A nanobody against ribosomal protein uL24, edit by edit

The target was uL24, a protein of the large ribosomal subunit. The binding site lay across several of its strands and adjoining loops, where hydrophobic side chains sat among lysines and uncharged polar residues.

Target sequence: MRLKKNDNVLVIAGKDKGKTGKVRYAFPRTDRVLVEGVNMIKRHSRARGQAKQAGIIEREAPLHVSNLMLLCSKCNKPARIGSRELADGKSVRYCKSCNEVID

Starting nanobody, 121 residues: QVQLVESGGGLVQPGGSLRLSCAASGFNINDYYMNWVRQPPGKGLEWVSGIFVNTNFKTYADSVEGRFTIIRDNDKKMVYLQMTSLKTEDTAVYYCARYDPRRGSNKYDHEGQGTQVTVSS

Predicted complex (target, then binder):
Amino acid sequence: MRLKKNDNVLVIAGKDKGKTGKVRYAFPRTDRVLVEGVNMIKRHSRARGQAKQAGIIEREAPLHVSNLMLLCSKCNKPARIGSRELADGKSVRYCKSCNEVID
Amino acid sequence: QVQLVESGGGLVQPGGSLRLSCAASGFNINDYYMNWVRQPPGKGLEWVSGIFVNTNFKTYADSVEGRFTIIRDNDKKMVYLQMTSLKTEDTAVYYCARYDPRRGSNKYDHEGQGTQVTVSS
């Protein structure tokens, strides 16, 4: 999985198609991410103690990365992510459209 | 001052066509994800289409894909929505809205006043 926390992304498929947001959390094992304000679900919070009313809480649900494209901060457009090795052996991500390192 | 001004709305019959215009001022539209959203009577906002102006990368809601075309004109600082095969369900106020792709927000930072589209027999 090449998306990381704090990447800006565009939703390209599914119910939130056309929305953008920042990756808040990544789940590499399942190729899913939480994107701020995207894939919102409603969850009832239970009343605590003697409270008479429960609230509805909205929060992001994990979204598979196949629904997403990176928004490159260097060229301000949706782009694919590549990997390459630096001279010290460290691996970095780059934008395939503008060829800039994005780490 | 950033401004977005929509125009081109009106009354059309089902199956008809309209072209909406969004005049942009106070910013470079090449830097932005420009969008059309609509609000049907008594309902919330519904995303319709968007364009990354610098690349002509276009996005469409499933309900309008194949019927609507989003178009840029950088020289005139305009974004258009060409609507064809209009249905009564397309009746709404249509807004032009701006997203900054660098900020990672799902909220528009500017929107216009809207233009009314009514599709009725």

Numbering runs sequentially along each chain and follows no antibody scheme. All structures and outcomes here were computed rather than measured, so real binding may differ. Each step edited the binder, starting from the best design so far.

The first step was F52M, in the binder's second complementarity-determining region (CDR2), where F52 rested against the target's L10, L71 and P78. Modeling suggested that the binder lost much of its affinity. The variant could not be placed reliably on the target and was dropped. A flexible methionine probably filled this hydrophobic patch less well than a flat ring.

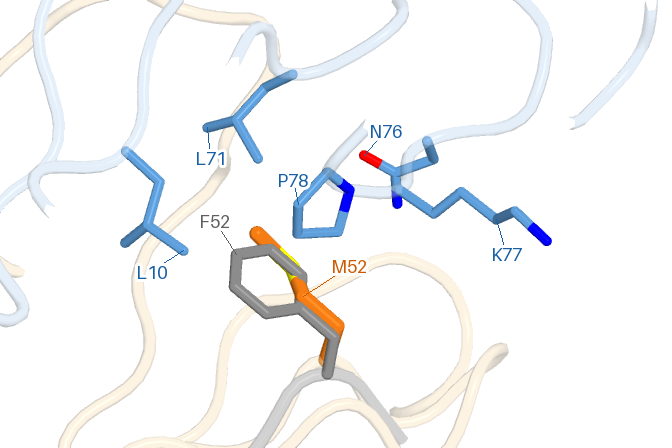
F52M, with the old side chain in gray, the new one in orange, and target residues including L10, L71 and P78 in blue. In every panel, a dashed line is a polar contact in that particular model; the text counts only contacts that most of the models share.

Next came N54D and T55V, also in CDR2. N54 hydrogen-bonded to the backbone of target C75, and T55 lay against target K77. The pair was predicted to weaken binding greatly, and no dependable pose emerged. Aspartate cannot donate a side-chain hydrogen bond and valine lacks threonine's hydroxyl, so either edit could have been responsible.

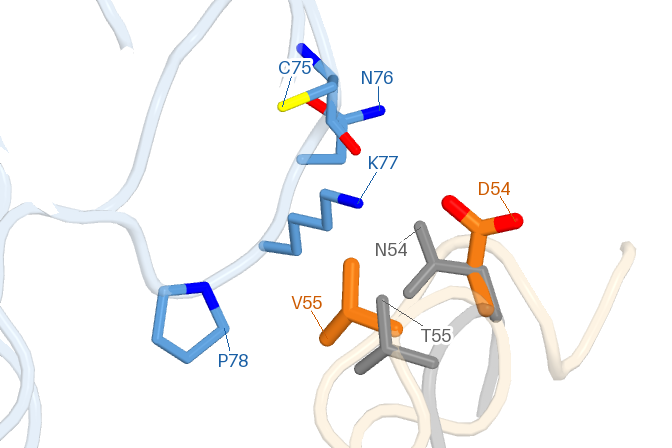
N54D and T55V laid onto the earlier design's pose, beside target C75, N76, K77 and P78.

The following step combined F57W in CDR2 with R102Q in CDR3. F57 touched target M69 and P78, while R102 leaned on target N76 and bonded through its backbone to target N8. In the model, these edits rendered the binder stickier toward the target. W57 now met target L10 and P78, and Q102 had no stable partner. The larger ring may have suited the hydrophobic patch, though neither edit was tested alone. Both were carried forward.

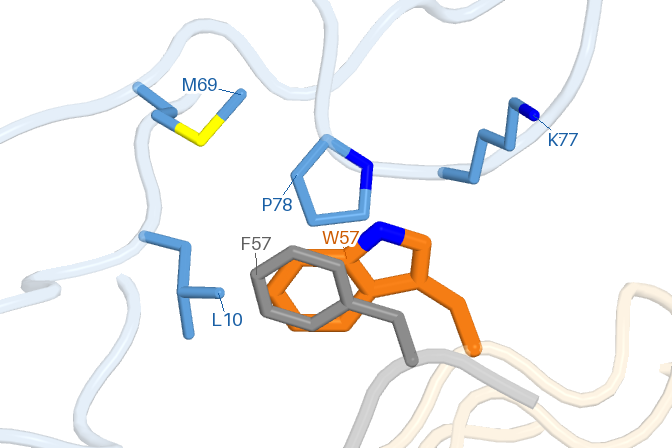
F57W beside target L10, M69, K77 and P78.

N54Y was then paired with S105T in CDR3. By now N54 only grazed target C75 and N76, and S105 rested on target T20. Binding-wise, the variant was predicted to be impaired. Y54 found no lasting contact, the T105 backbone bonded to target T20, and binder P101 gained contact with target N76. These contacts did not explain the loss, and neither edit was kept.

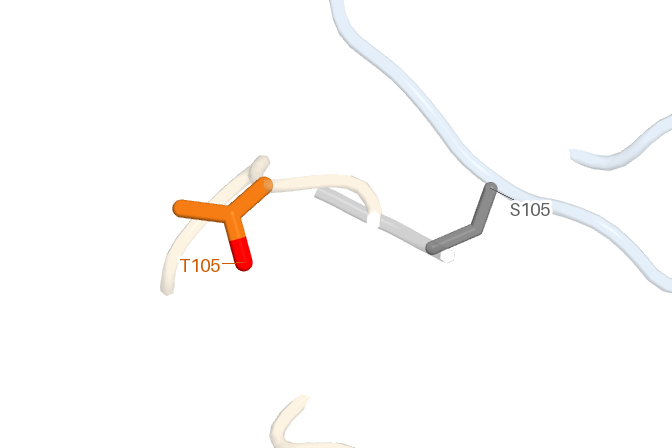
S105T, with the old binder laid onto the new pose and no target residue near enough to draw.

F52I and N54H changed the ring lying on target L10, L71 and P78 and the asparagine skimming target C75 and N76. The model expected binding to fall steeply, and it found no convincing arrangement of the complex. As with methionine, losing the ring at 52 was a plausible cause, although the histidine may have contributed.

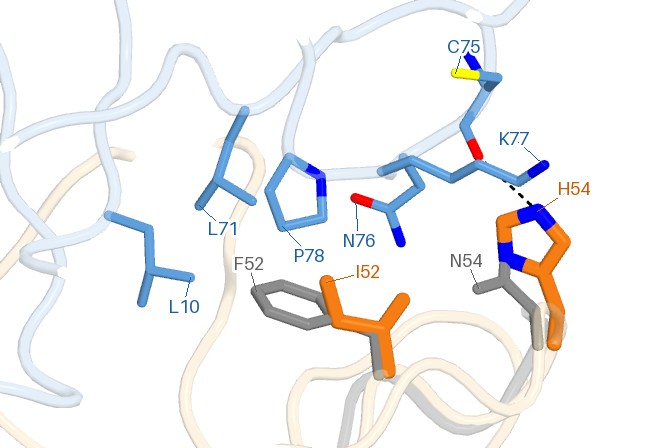
F52I and N54H near target L10, L71, C75, N76 and P78.

F52W put a larger aromatic side chain where phenylalanine met target L10, L71 and P78. Modeling suggested a large loss of affinity, with no reliable pose. Being aromatic was apparently not enough: this spot seemed to need phenylalanine's particular size and shape.

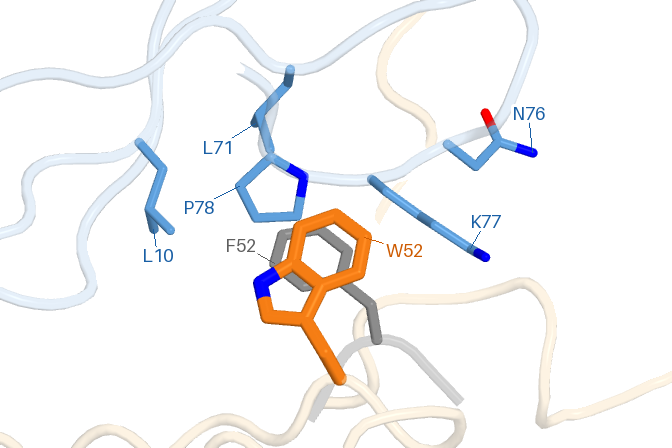
F52W among target L10, L71, N76, K77 and P78.

T55E replaced the threonine lying against target K77 with a negatively charged residue. The prediction was much weaker binding, and the variant's placement was uncertain. A nearby lysine does not guarantee a salt bridge. Glutamate may have been too long for the space, or too costly to strip of water.

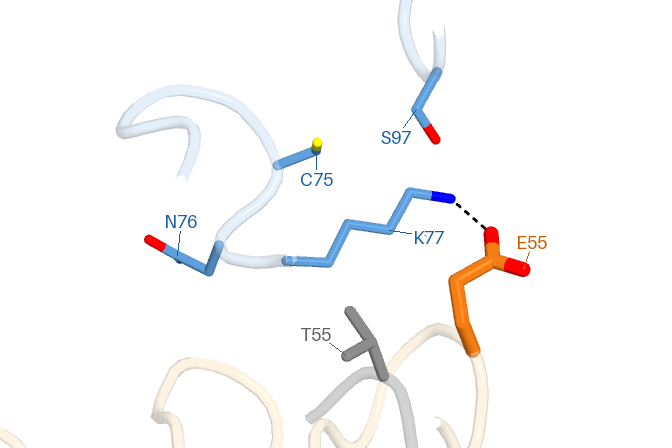
T55E near target C75, N76, K77 and S97.

Y99N, at the start of CDR3, exchanged a tyrosine resting on target T20 for a small amide. In the model, this rendered the binder far stickier. N99 hydrogen-bonded to T20, binder W57 gained contact with target M69, and binder N106 formed a backbone-to-backbone bond with T20. The smaller, polar residue probably complemented the threonine and let the loop settle against its strand. Y99N joined F57W and R102Q in the best design so far.

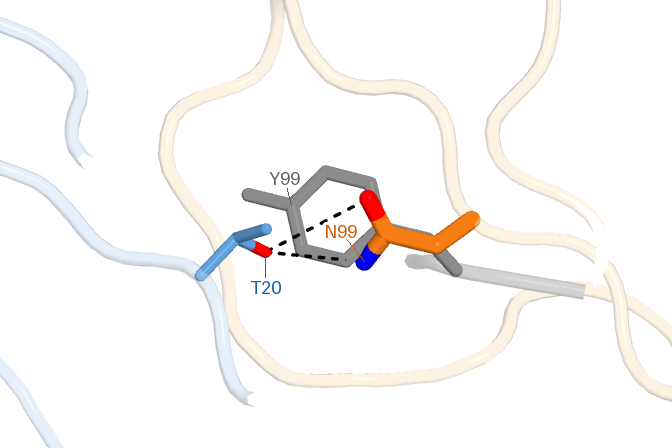
Y99N beside target T20.

W57V and N106D came next. W57 covered target L10, M69, K77 and P78. N106, besides its backbone bond to target T20, lay against target G37 and bonded to that residue's backbone. Predicted binding was severely impaired, and no trustworthy pose remained. Valine may have left the hydrophobic patch uncovered, or aspartate may have sat poorly beside backbone carbonyls.

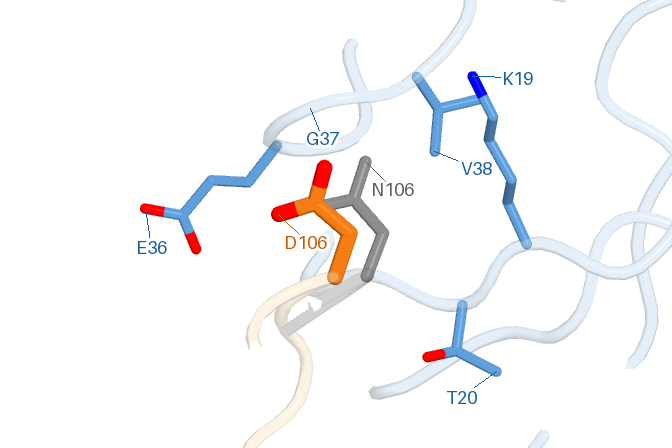
N106D near target K19, T20, E36, G37 and V38.

Y32R in CDR1 was tried with G104Q in CDR3. Y32 brushed target N76, and G104 paired backbone to backbone with target K22. The model expected binding to fall. R32 still brushed N76, but Q104 only grazed target E36. Binder Q102 lost a backbone bond it had acquired with target N8, and binder N106 lost its bonds to target T20 and G37. That pattern suggested a displaced CDR3, perhaps from replacing the glycine.

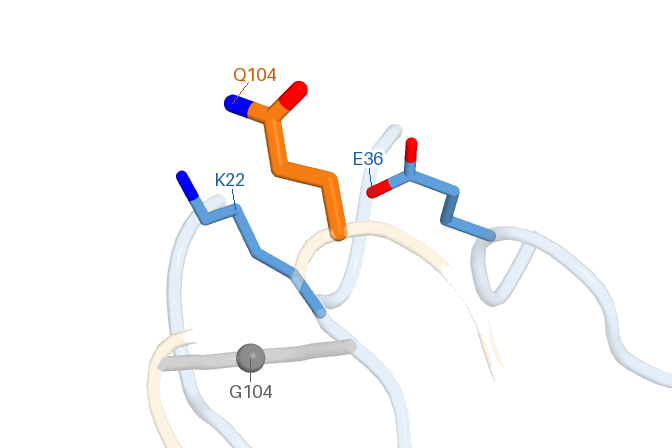
G104Q near target K22 and E36, with the old binder laid onto the new pose.

W57Y and G104K altered the tryptophan spanning target L10, M69, K77 and P78 and the glycine bonded to target K22. Modeling suggested that affinity dropped sharply. Y57 reached only P78, and binder Q102 lost its backbone bond to target N8. K104 kept the bond to K22, lay against target N8 and K22, and bonded to the backbone of target N6. Those additions may have been too little to offset the reduced hydrophobic cover.

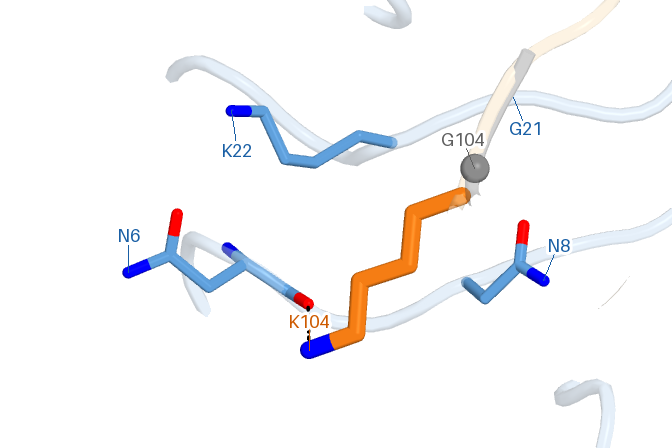
G104K beside target N6, N8, G21 and K22.

Another step joined D31S in CDR1 with N106G. The D31 backbone bonded to target N76, while N106 engaged target T20 and G37. The prediction left binding about unchanged. S31 kept the backbone bond, which needs no particular side chain, and G106 only skimmed target T20 and G21. Asparagine at 106 thus seemed dispensable, unless D31S had compensated. The best design so far stayed as it was.

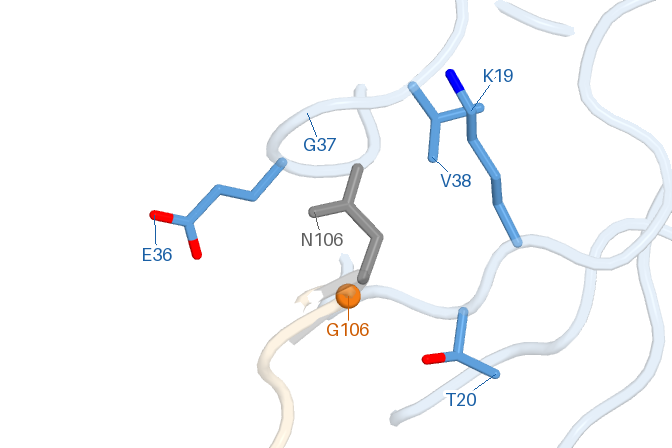
N106G near target K19, T20, E36, G37 and V38.

G104L and N106D changed the glycine paired with target K22 and the asparagine contacting target T20 and G37. In the model, they rendered the binder far less sticky, with no well-defined pose. Both variants carrying D106 had now fared badly, possibly because its charge sat near target E36, but each had included another edit.

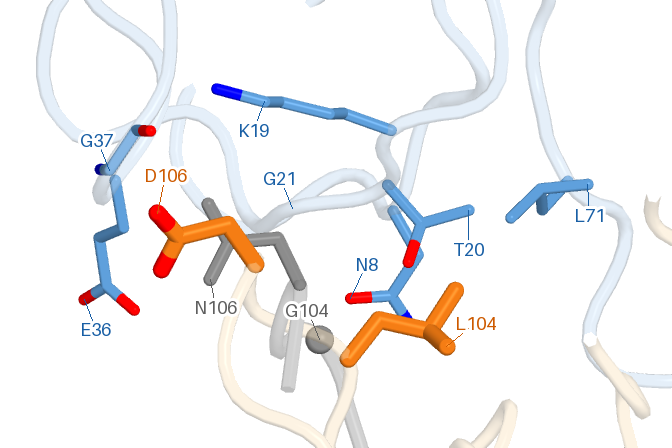
G104L and N106D near target N8, T20, G21, E36 and G37.

Y33E was then combined with G104R. Y33, in CDR1, lay across target L10, G18 and T20 and bonded to the G18 backbone, while G104 paired with target K22. Binding-wise, the variant was computed to be greatly impaired, and it could not be positioned with confidence. Putting a charge in place of a ring beside leucine was probably costly, though the glycine's loss could also have mattered.

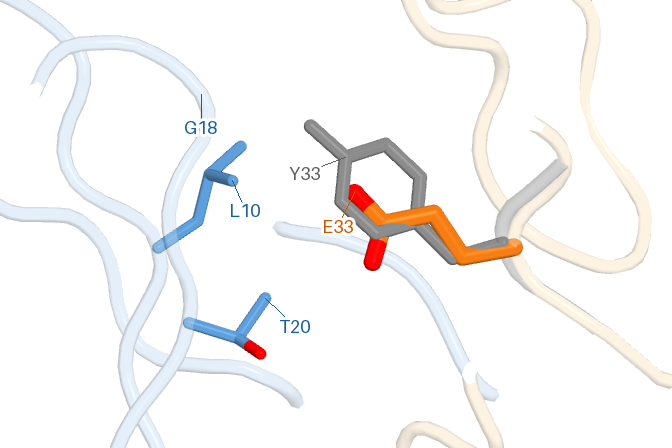
Y33E laid onto the earlier design's pose, beside target L10, G18 and T20.

Y33P and P101Y replaced that same tyrosine, on target L10, G18 and T20, and the CDR3 proline whose backbone bonded to target N8. The model expected binding to fall a long way and offered no reliable complex. Proline restricts the backbone, so adding it to one loop and removing it from another could have reshaped either, besides sacrificing the tyrosine's contacts.

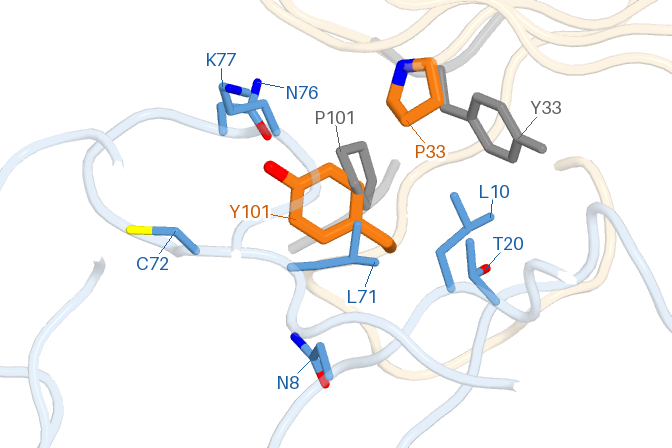
P101Y and Y33P laid onto the earlier design's pose, near target N8, L10, T20 and N76.

P101E and Q102Y edited neighbors whose backbones both bonded to target N8. By this stage Q102 also touched target S73 and hydrogen-bonded to target N76. Modeling suggested a major loss of affinity. E101 made only glancing contacts, and Y102 lay against target K22. Binder G104 lost its backbone bond to K22, as did binder S105 and N106 with target T20, so the loop had probably slipped out of alignment.

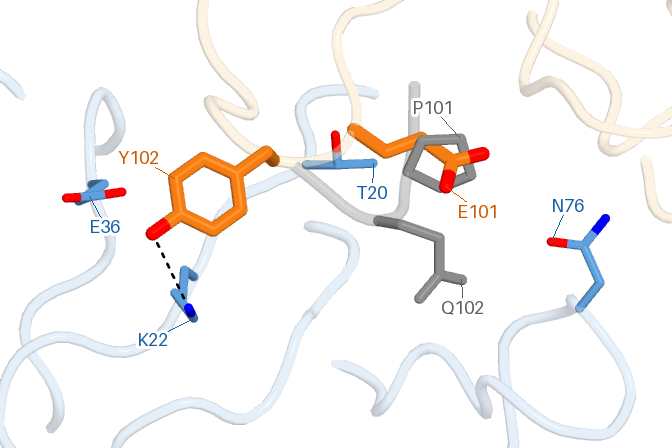
Q102Y and P101E near target T20, K22, E36 and N76, with the old binder laid onto the new pose.

N54S and N106S shortened two asparagines. N54 scarcely reached target C75, whereas N106 bonded to target T20 and G37. Together the edits were predicted to strengthen binding. S54 lightly touched target C75 and N76. S106 kept the backbone bond to T20 and still lay against G37, but no longer bonded to it. The contacts did not explain the gain, and neither edit could be credited alone. Both were carried forward.

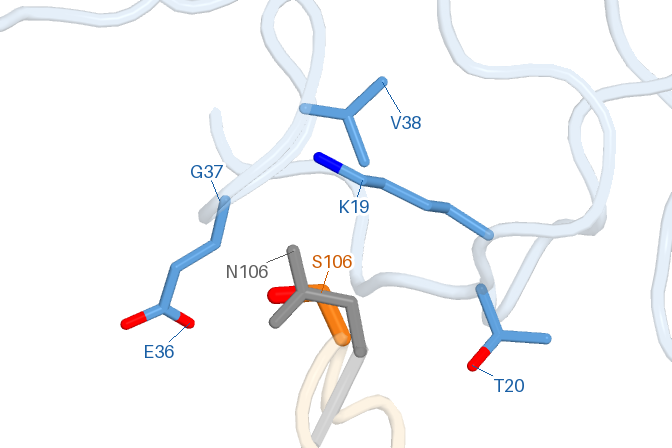
N106S near target K19, T20, E36, G37 and V38.

Q102D replaced a glutamine that rested on target S73, hydrogen-bonded to the S73 backbone and to target N76, and used its own backbone to bond to target N8. Predicted binding was impaired. D102 kept only the bond to N8. Aspartate is shorter and has no amide to donate hydrogen bonds, which likely cost it the other contacts.

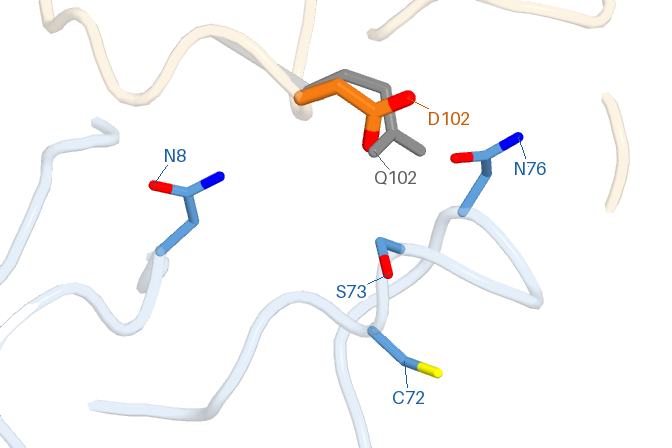
Q102D beside target N8, C72, S73 and N76.

G104L and S105P changed residues whose backbones bonded to target K22 and T20, respectively. In the model, the pair rendered the binder less sticky. Both bonds disappeared, leaving L104 against target N8 and G21, and P105 grazing target T20 and E36. Binder S106 gained a bond to the T20 backbone but lost its contact with target G37, and binder Q102 lost its bond to N8. Proline's missing backbone NH and leucine's bulk could each have disturbed the loop, and neither was kept.

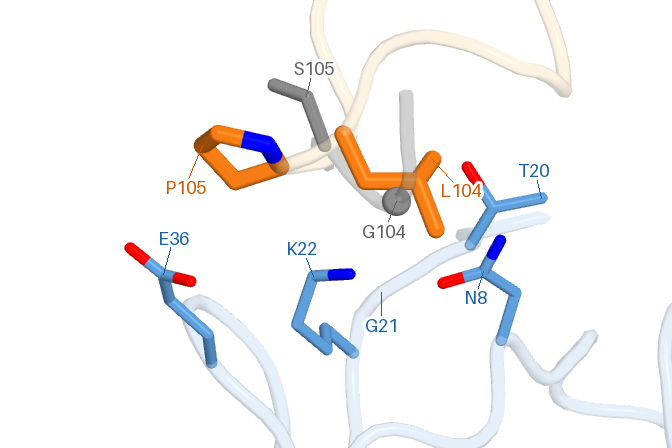
G104L and S105P near target N8, T20, G21, K22 and E36.

The best design overall carried N54S, F57W, Y99N, R102Q and N106S. It was predicted to bind far better than the starting nanobody, and its interface was modeled with confidence.

Final sequence: QVQLVESGGGLVQPGGSLRLSCAASGFNINDYYMNWVRQPPGKGLEWVSGIFVSTNWKTYADSVEGRFTIIRDNDKKMVYLQMTSLKTEDTAVYYCARNDPQRGSSKYDHEGQGTQVTVSS

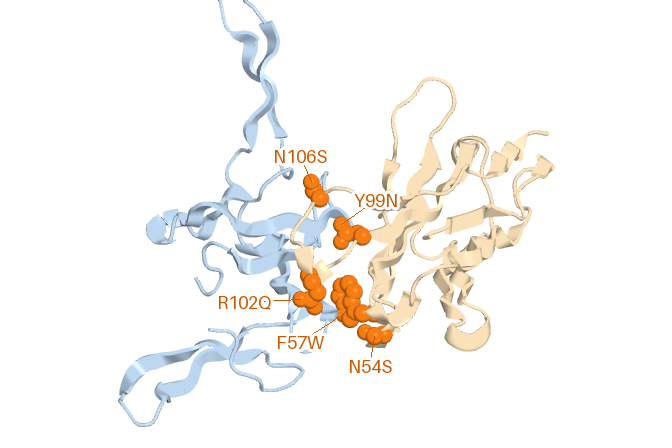
The whole final complex, with the target in pale blue, the binder in pale orange, and side chains that differ from the start as orange spheres.

Against this target, the predictions favored aromatic cover over the patch formed by its L10, M69, L71 and P78. That meant phenylalanine at binder position 52, where methionine and tryptophan were each very costly, and tryptophan at 57, although edits there always came in pairs. Nearby, the best design kept Y33 on target L10, G18 and T20, and a compact T55 against target K77. The binder's W47, Y60 and D62 gathered around target K17, with D62 forming a salt bridge, but these positions were never edited.

In CDR3, the predictions favored uncharged polar side chains and a backbone able to bond with target N8, T20 and K22. The clearest single gain came from asparagine at 99, facing target T20. Glutamine at 102 reached target S73 and N76 where aspartate did not. Serine at 106 was favored together with serine at 54 in CDR2.

The predictions argued against acidic residues at binder positions 55 and 102 and, on the weaker evidence of paired edits, at 33, 101 and 106. Every variant that replaced Y33, P101, G104 or S105 also fared worse, though always with a second edit present. Overall, they favored keeping well-fitted rings on the hydrophobic patch and avoiding added bulk where CDR3 ran along the target's strand.